# Substitutions in a minibinder against a DUF952 domain-containing protein

The target was a DUF952 domain-containing protein from an Actinomycetes bacterium.

Target sequence: MSNARPVDDAPHDDAPRDRATMFHMAEREEWEAAATDHAYAPGAYAAESFVHCSYREQLAGVYQRYYAGRDDLVVLEIDRKVLESLVGAALVIDEASTATGERFPHVYAPLPHAAVRVVRDLDWFR

Starting binder: MSVAELIEELERAIERGDFKEALKILLKLARKLASSDPSDEELREMIKAFKRIRKKALEKAGSDHADIVQKIIRIIRRIIQSLKRRLK

Backbone model:
């Protein structure tokens, strides 16, 4: 069923996905520069007030749309429950992308290092 | 600033149409509330205040600032839900 159909044939009714694990593609240098801080905020956070995150199945599309050809990224694997306990559940919101209408998790706070469970190389999902 | 003072500042920002400031205050409130331990009485008072502020923000929906106002309303709704869960 899932692989045999177009992506948008039933976006909200079809299948539950793992929503307990979230991901953020971070510039390696920015992530490393924040190593001694309590939390990490990408450069766009100052202007947008939120950090762009995604679910596992969205990573390939996000990479192709926004990061194609880049090798200077790491993928932050985020525990949603830990994140919500640290920043408040009210600030972790699934919202439609203005570019595609696809729904992504947005985090209206810097990402606490304690919520990042694993830092993964791009090769992990490519 | 205390939670009560931030709620008052949020309401004033909404009333004067300063939605960027309102969003900043709202995000600070959400984080401060997540680490707080208010009494049931305080929770009930805060819920009343957020409901009043949401109503004022809804009156401004459909303006030139619709996107940011809808974001504010959405976050207020989630804060109210969170506070209600803490009562029981």
């Amino acid at each position: 069923m899932s692989n045999a159909r177009p992506v948008d044939d039933a976006p909200h009714d079809d299948a539950p996905r793992d929503r307990a694990t979230m991901f953020h593609m971070a510039e390696r240098e920015e992530w490393e520069a924040a190593a001694t801080d309590h939390a990490y905020a990408p450069g766009a956070y100052a202007a947008e007030s939120f950090v762009h995150c995604s679910y596992r199945e969205q990573l390939a599309g996000v990479y192709q749309r926004y990061y194609a050809g880049r090798d200077d990224l790491v993928v932050l694997e985020i525990d949603r429950k830990v994140l919500e306990s640290l920043v408040g559940a009210a600030l972790v919101i699934d919202e439609a992308s203005t570019a595609t209408g696809e729904r992504f998790p947005h985090v209206y706070a810097p990402l606490p290092h304690a919520a990042v469970r694993v830092v993964r190389d791009l090769d992990w999902f490519r | 600033m205390s939670v009560a003072e931030l709620i008052e500042e949020l309401e004033r920002a909404i009333e004067r149409g300063d939605f960027k400031e309102a969003l900043k205050i709202l995000l600070k409130l959400a984080r401060k509330l997540a680490s707080s331990d208010p009494s049931d009485e305080e929770l009930r008072e805060m819920i009343k205040a957020f409901k009043r502020i949401r109503k004022k923000a809804l009156e401004k929906a459909g303006s030139d600032h619709a996107d940011i106002v809808q974001k504010i309303i959405r976050i207020i709704r989630r804060i109210i839900q969170s506070l209600k869960r803490r009562l029981k």

All structures and outcomes here were computed by structure prediction, and none was confirmed by experiment.

1. The binder's Leu27, on helix 2, rested against target Tyr108. Compared with the starting design, Leu27→Ile was predicted to enhance affinity, and this variant became the incumbent. Isoleucine kept Tyr108 and also reached target Leu91, while on binder helix 4, Ile75 met the same leucine and Lys71 gained a salt bridge to target Glu95. The β-branched side chain probably helped both helices settle onto the surface.

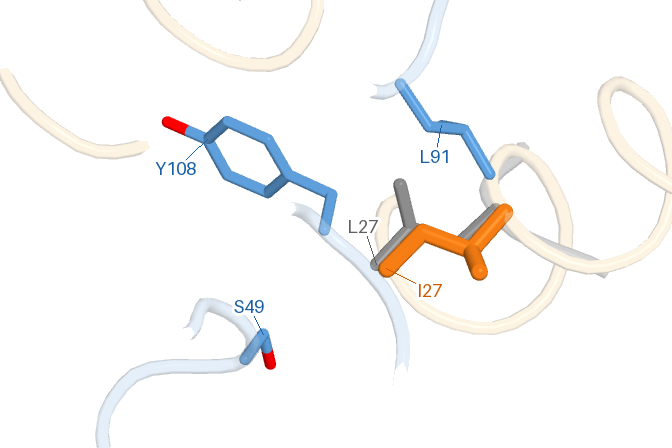
Leu27→Ile beside target Ser49, Leu91 and Tyr108, with the old side chain gray, the new one orange and target residues blue. Here and below, any dashes link polar atoms that lie close in one sampled model; the discussion ignores those that don't recur across predictions.

2. Arg78→Leu replaced a helix 4 arginine that hydrogen-bonded to the target backbone at Ala89 and Val92 and lay against Ala90 and Ile93. The modelled interaction lost a great deal of strength against the incumbent. Leucine kept the packing, but the hydrogen bonds disappeared and the binder shifted, suggesting that this exposed backbone needed a polar partner.

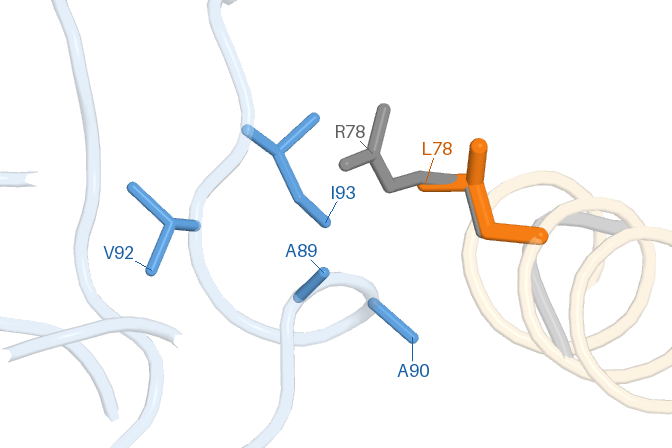
Arg78→Leu with target Ala89, Ala90, Val92 and Ile93.

3. Arg31→Leu and Ser82→Glu came together. Arg31, on helix 2, touched target Leu91, whereas Ser82 had no lasting contact. This form was predicted to grip the target far more tightly, and both substitutions were carried forward. Leu31 packed against target Val87 as well as Leu91, and Glu82 stayed out of the interface. A better hydrophobic match at 31 seemed the likelier explanation, although neither change was tested alone.

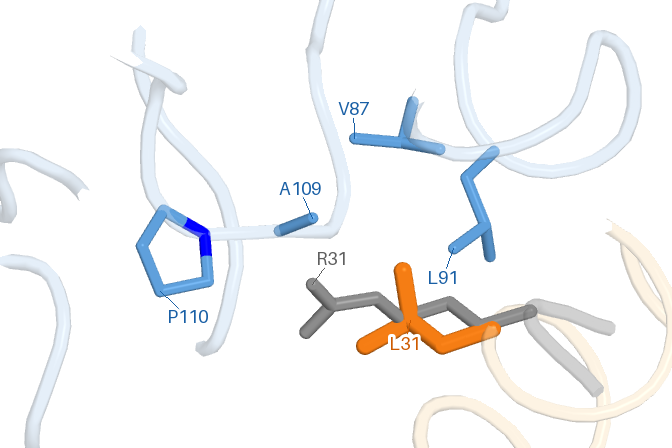
Arg31→Leu with target Val87, Leu91, Ala109 and Pro110.

4. Ile75→Gly removed a helix 4 side chain that sat on target Leu91 and Tyr108. Predicted affinity fell far below the incumbent's, and the binder could no longer be placed reliably. Glycine would be expected both to leave a hole in the hydrophobic contact and to loosen the helix.

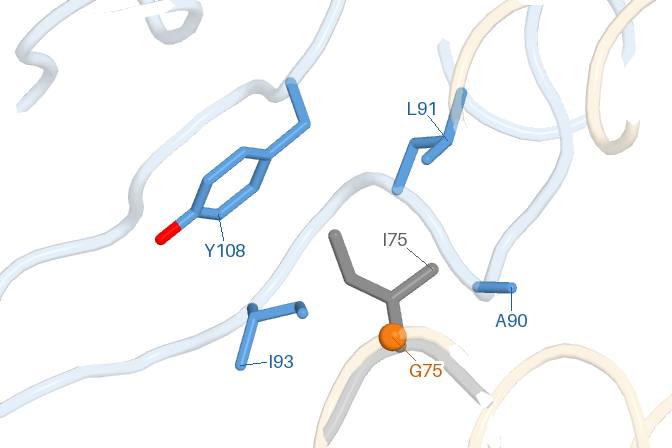
Ile75→Gly, laid onto the earlier pose, with target Ala90, Leu91, Ile93 and Tyr108.

5. Ala34→Val was paired with Ile79→Val. Ala34, on helix 2, only grazed target Leu86, Val87 and Gly88, and Ile79, on helix 4, just reached target Ala90. The computed interaction gained strength, making this variant the incumbent. Val34 packed against target Val87, while Val79 remained marginal. Binder Ile27 and Leu31 also picked up target Ser49 and Ala109, respectively. Valine at 34 may have extended the hydrophobic patch, but the two contributions were not separated.

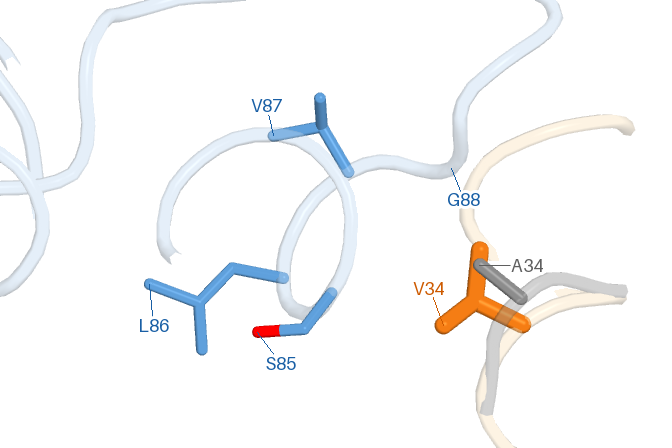
Ala34→Val with target Ser85, Leu86, Val87 and Gly88.

6. Ile14→Val changed a helix 1 residue outside the interface, and Arg78→Asn replaced the arginine that now bonded to the target backbone at Ala89, Ala90 and Val92. The pair was predicted to roughly preserve affinity, and the incumbent stayed. Val14 made no stable contact. Asn78 gave up target Ile93 but kept the packing and a backbone hydrogen bond at Ala90. That polar link, which leucine could not offer, may have been enough.

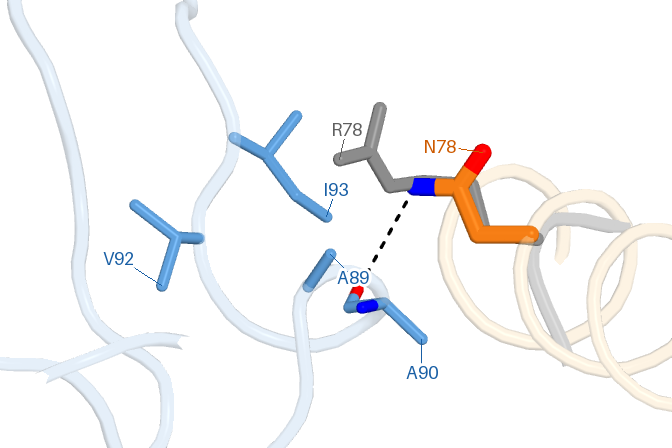
Arg78→Asn with target Ala89, Ala90, Val92 and Ile93.

7. Asp67→Tyr enlarged a helix 4 residue that brushed target Thr98. The modelled interaction kept about the strength of the incumbent, and the substitution was not adopted. Tyrosine did lie against Thr98, but this loop contact apparently added little.

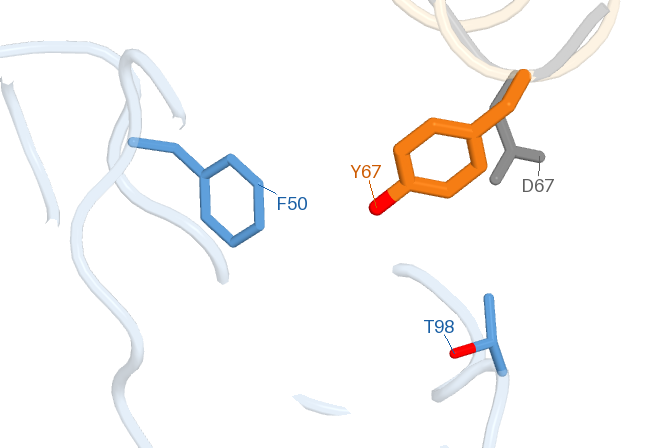
Asp67→Tyr with target Phe50 and Thr98.

8. Leu31→Gln came with Arg74→Asn. Leu31 touched target Val87, Leu91 and Ala109, and Arg74, on helix 4, formed a salt bridge with target Glu95. This form was expected to grip less tightly than the incumbent. Gln31 retained only Leu91, and Asn74 touched target Ile93 and held Glu95 by a hydrogen bond instead. The binder shifted, taking its Val34 off Val87 and bringing its Arg78 near the like charge of target Arg80. Lost packing, the lost ion pair or both could have been responsible.

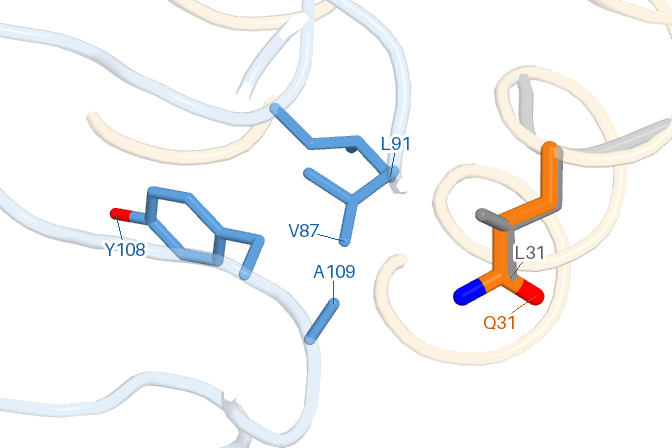
Leu31→Gln, with the old binder laid onto the new pose, beside target Val87, Leu91, Tyr108 and Ala109.

9. Lys24→Met altered a helix 2 residue that skimmed target Ala46 and Ser49. Predicted affinity was essentially unchanged, so the incumbent was retained. Met24 hardly reached Ser49 and binder Ile27 lost it, while binder Lys20 gained hydrogen bonds to the target backbone at Ala46 and Ala47. These peripheral changes may have cancelled or simply mattered little.

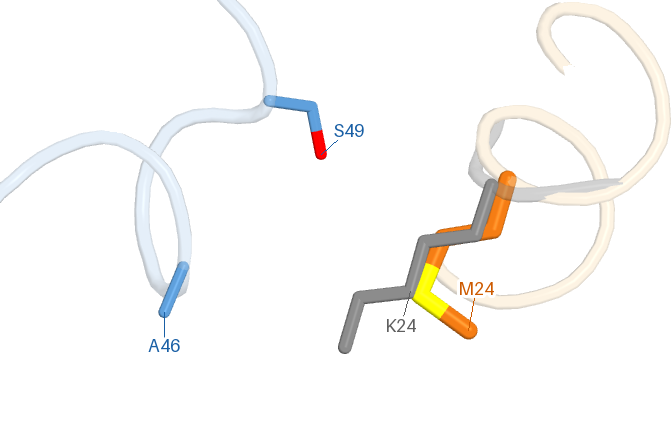
Lys24→Met with target Ala46 and Ser49.

10. Asp67→Gln and Lys71→Glu both fell on helix 4. Asp67 lightly touched target Thr98, whereas Lys71 paired with target Glu95 and both hydrogen-bonded to and lay against target Tyr108. The computed interaction was far weaker than the incumbent's, with no dependable placement of the binder. Repulsion between Glu71 and Glu95 was a plausible cause, though this pair alone could not establish it.

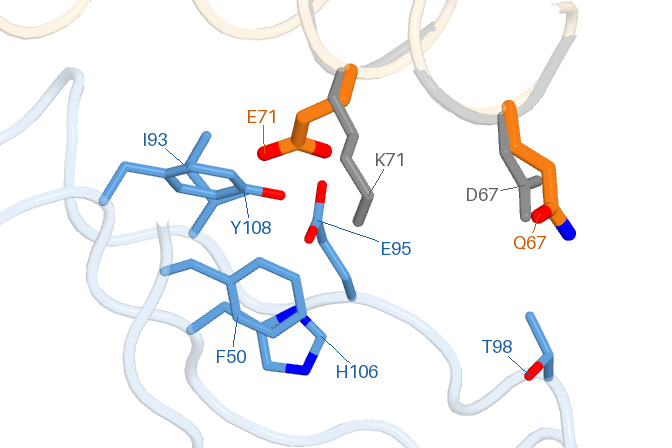
Lys71→Glu and Asp67→Gln, laid onto the earlier pose, with target Phe50, Ile93, Glu95, Thr98, His106 and Tyr108.

11. Leu31→Arg and Val34→Pro changed two residues that shared target Val87, with Leu31 also covering target Leu91 and Ala109. This form was predicted to hold the target far less tightly than the incumbent. Arg31 kept only Leu91, Pro34 merely grazed target Gly88, and binder Arg78 lost its hydrogen bond to target Ala90. The loss of packing on Val87 probably hurt, and proline may also have distorted helix 2.

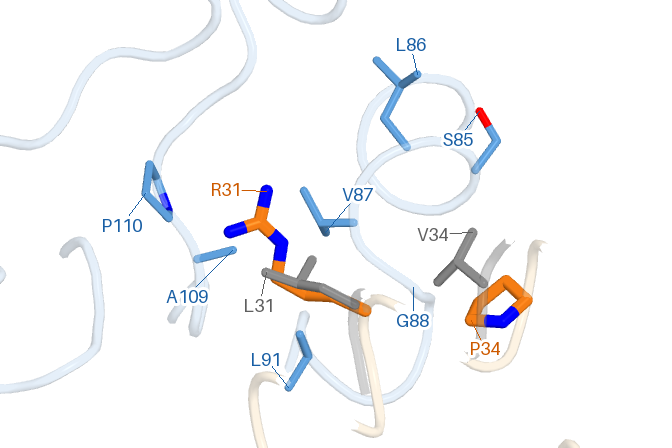
Leu31→Arg and Val34→Pro with target residues including Val87, Gly88, Leu91 and Ala109.

12. Ile27→Leu was combined with Arg78→Asn. Ile27 contacted target Ser49, Leu91 and Tyr108, and Arg78 engaged target Ala89, Ala90, Val92 and Ile93. The pair was predicted to reduce affinity relative to the incumbent. Leu27 kept only Tyr108 and Asn78 only Ala90, and binder Leu23, Leu31 and Ile75 also lost packing. Since Asn78 had been tolerated in variant 6 and isoleucine had outperformed leucine in variant 1, the reversion at 27 was the likelier cause.

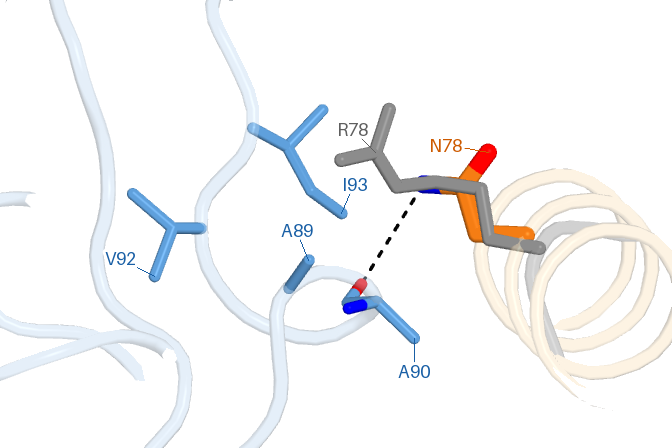
Arg78→Asn with target Ala89, Ala90, Val92 and Ile93.

13. Leu23→Asn and Lys24→Arg changed neighbors on helix 2. Leu23 leaned on target Ser49, and Lys24 skimmed that serine and target Ala46. The modelled interaction lost much of the incumbent's strength. Asn23 hydrogen-bonded to Ser49, but Arg24 found no steady partner. Elsewhere, binder Ile27 left Ser49, Lys71 lost its salt bridge and Arg78 lost its bond to target Ala90. The new hydrogen bond apparently could not offset this wider loosening, which could not be assigned to either substitution.

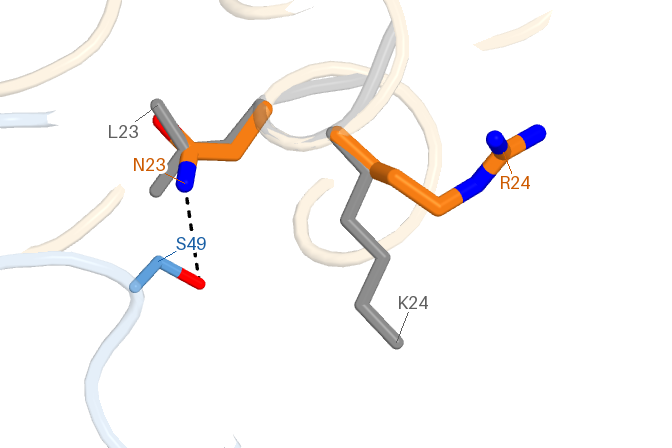
Leu23→Asn and Lys24→Arg, with the old binder laid onto the new pose, beside target Ser49.

14. Arg78→Trp put an aromatic ring in place of the arginine that bonded to the target backbone and lay over Ala90 and Ile93. The predicted grip was far weaker than the incumbent's. Tryptophan touched only Ala90 and made no hydrogen bond, while binder Ile27 and Leu31 lost some packing and Lys71 lost its salt bridge. The rigid indole probably could not present its donor to the backbone as arginine and asparagine had.

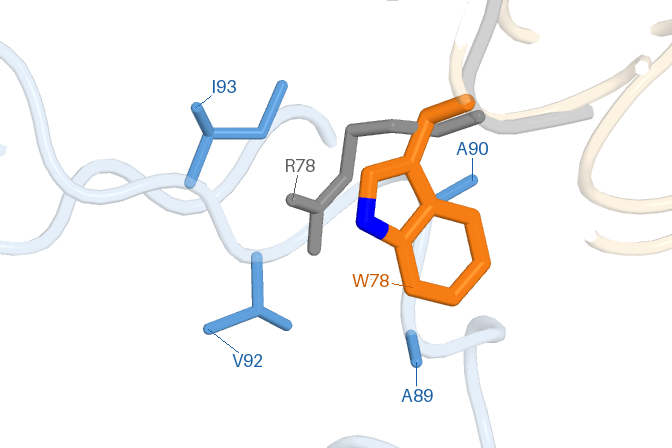
Arg78→Trp with target Ala89, Ala90, Val92 and Ile93.

15. Lys71→Glu, now alone, reversed the charge of the residue that engaged target Glu95 and Tyr108. It was predicted to reduce affinity sharply against the incumbent, and no reliable pose emerged. This substitution thus sufficed for a loss like that of variant 10, presumably by turning a salt bridge into a repulsion.

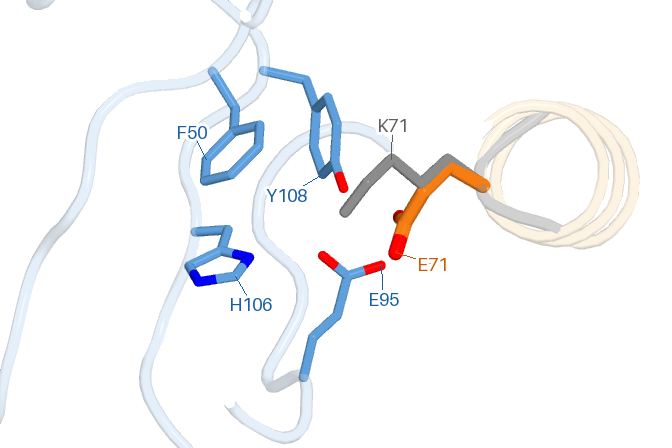
Lys71→Glu, laid onto the earlier pose, with target Phe50, Glu95, His106 and Tyr108.

16. Lys71→Leu and Arg78→Val replaced the lysine on target Glu95 and Tyr108 and the arginine on the target backbone. The computed interaction fell far short of the incumbent's, and the pose was too uncertain to read contacts from. Neither new side chain could form salt bridges or hydrogen bonds, which probably explained the loss, though their shares remained unknown.

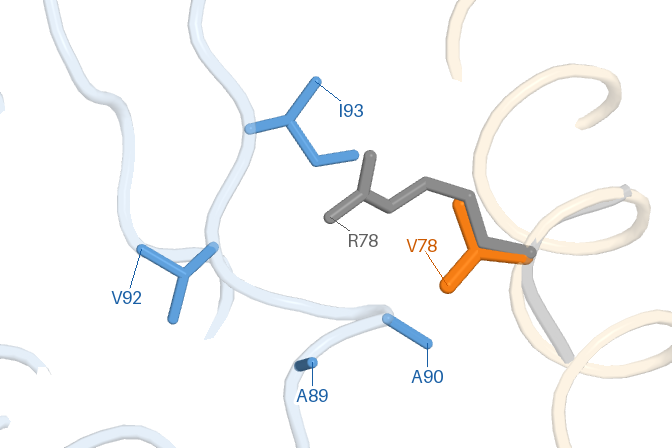
Arg78→Val, laid onto the earlier pose, with target Ala89, Ala90, Val92 and Ile93.

17. Leu10→Met changed a helix 1 residue without stable target contact, and Arg74→Lys changed a salt-bridge partner of target Glu95. This form was predicted to grip about as tightly as the incumbent and was not adopted. Met10 stayed off the interface, and Lys74 kept the salt bridge and touched target Ile93, although binder Ile27 lost target Ser49. Either positive side chain seemed to serve at 74.

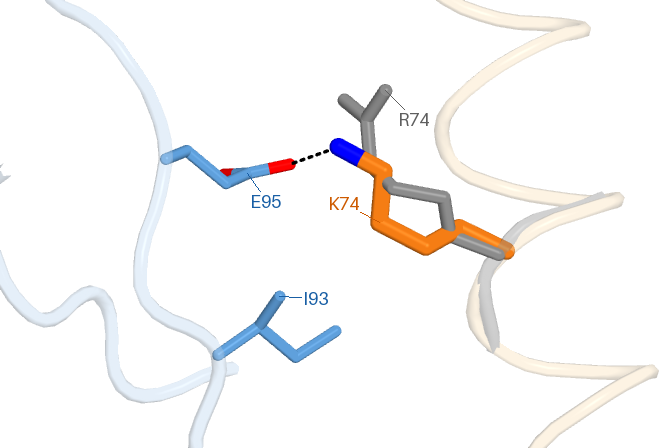
Arg74→Lys with target Ile93 and Glu95.

The best design overall was variant 5, carrying Leu27→Ile, Arg31→Leu, Ala34→Val, Ile79→Val and Ser82→Glu. Its interface was modelled with confidence, and its predicted binding was far stronger than that of the starting design.

Final binder: MSVAELIEELERAIERGDFKEALKILIKLALKLVSSDPSDEELREMIKAFKRIRKKALEKAGSDHADIVQKIIRIIRRVIQELKRRLK

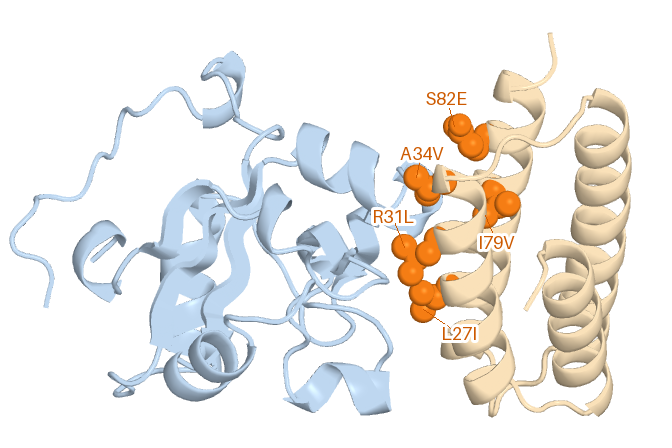
The final complex, with the target pale blue, the binder pale orange and side chains that differ from the start as orange spheres.

The predictions favored a binder that covered the target's Val87, Leu91, Tyr108 and Ala109 with aliphatic side chains, supplied by Ile27, Ala30, Leu31 and Val34 on helix 2 and Ile75 on helix 4, with Leu23 alongside on target Ser49. Isoleucine was preferred to leucine at 27, while the evidence for 23, 31 and 34 came only from paired substitutions. On helix 4 they favored Lys71 against target Glu95 and Tyr108, arginine or lysine at 74 for the same glutamate, and a donor at 78 able to reach the target backbone around Ala90, either arginine or apparently asparagine. They disfavored glutamate at 71, glycine at 75, and leucine or tryptophan at 78, and, less certainly, polar residues at 23 or 31 and proline at 34.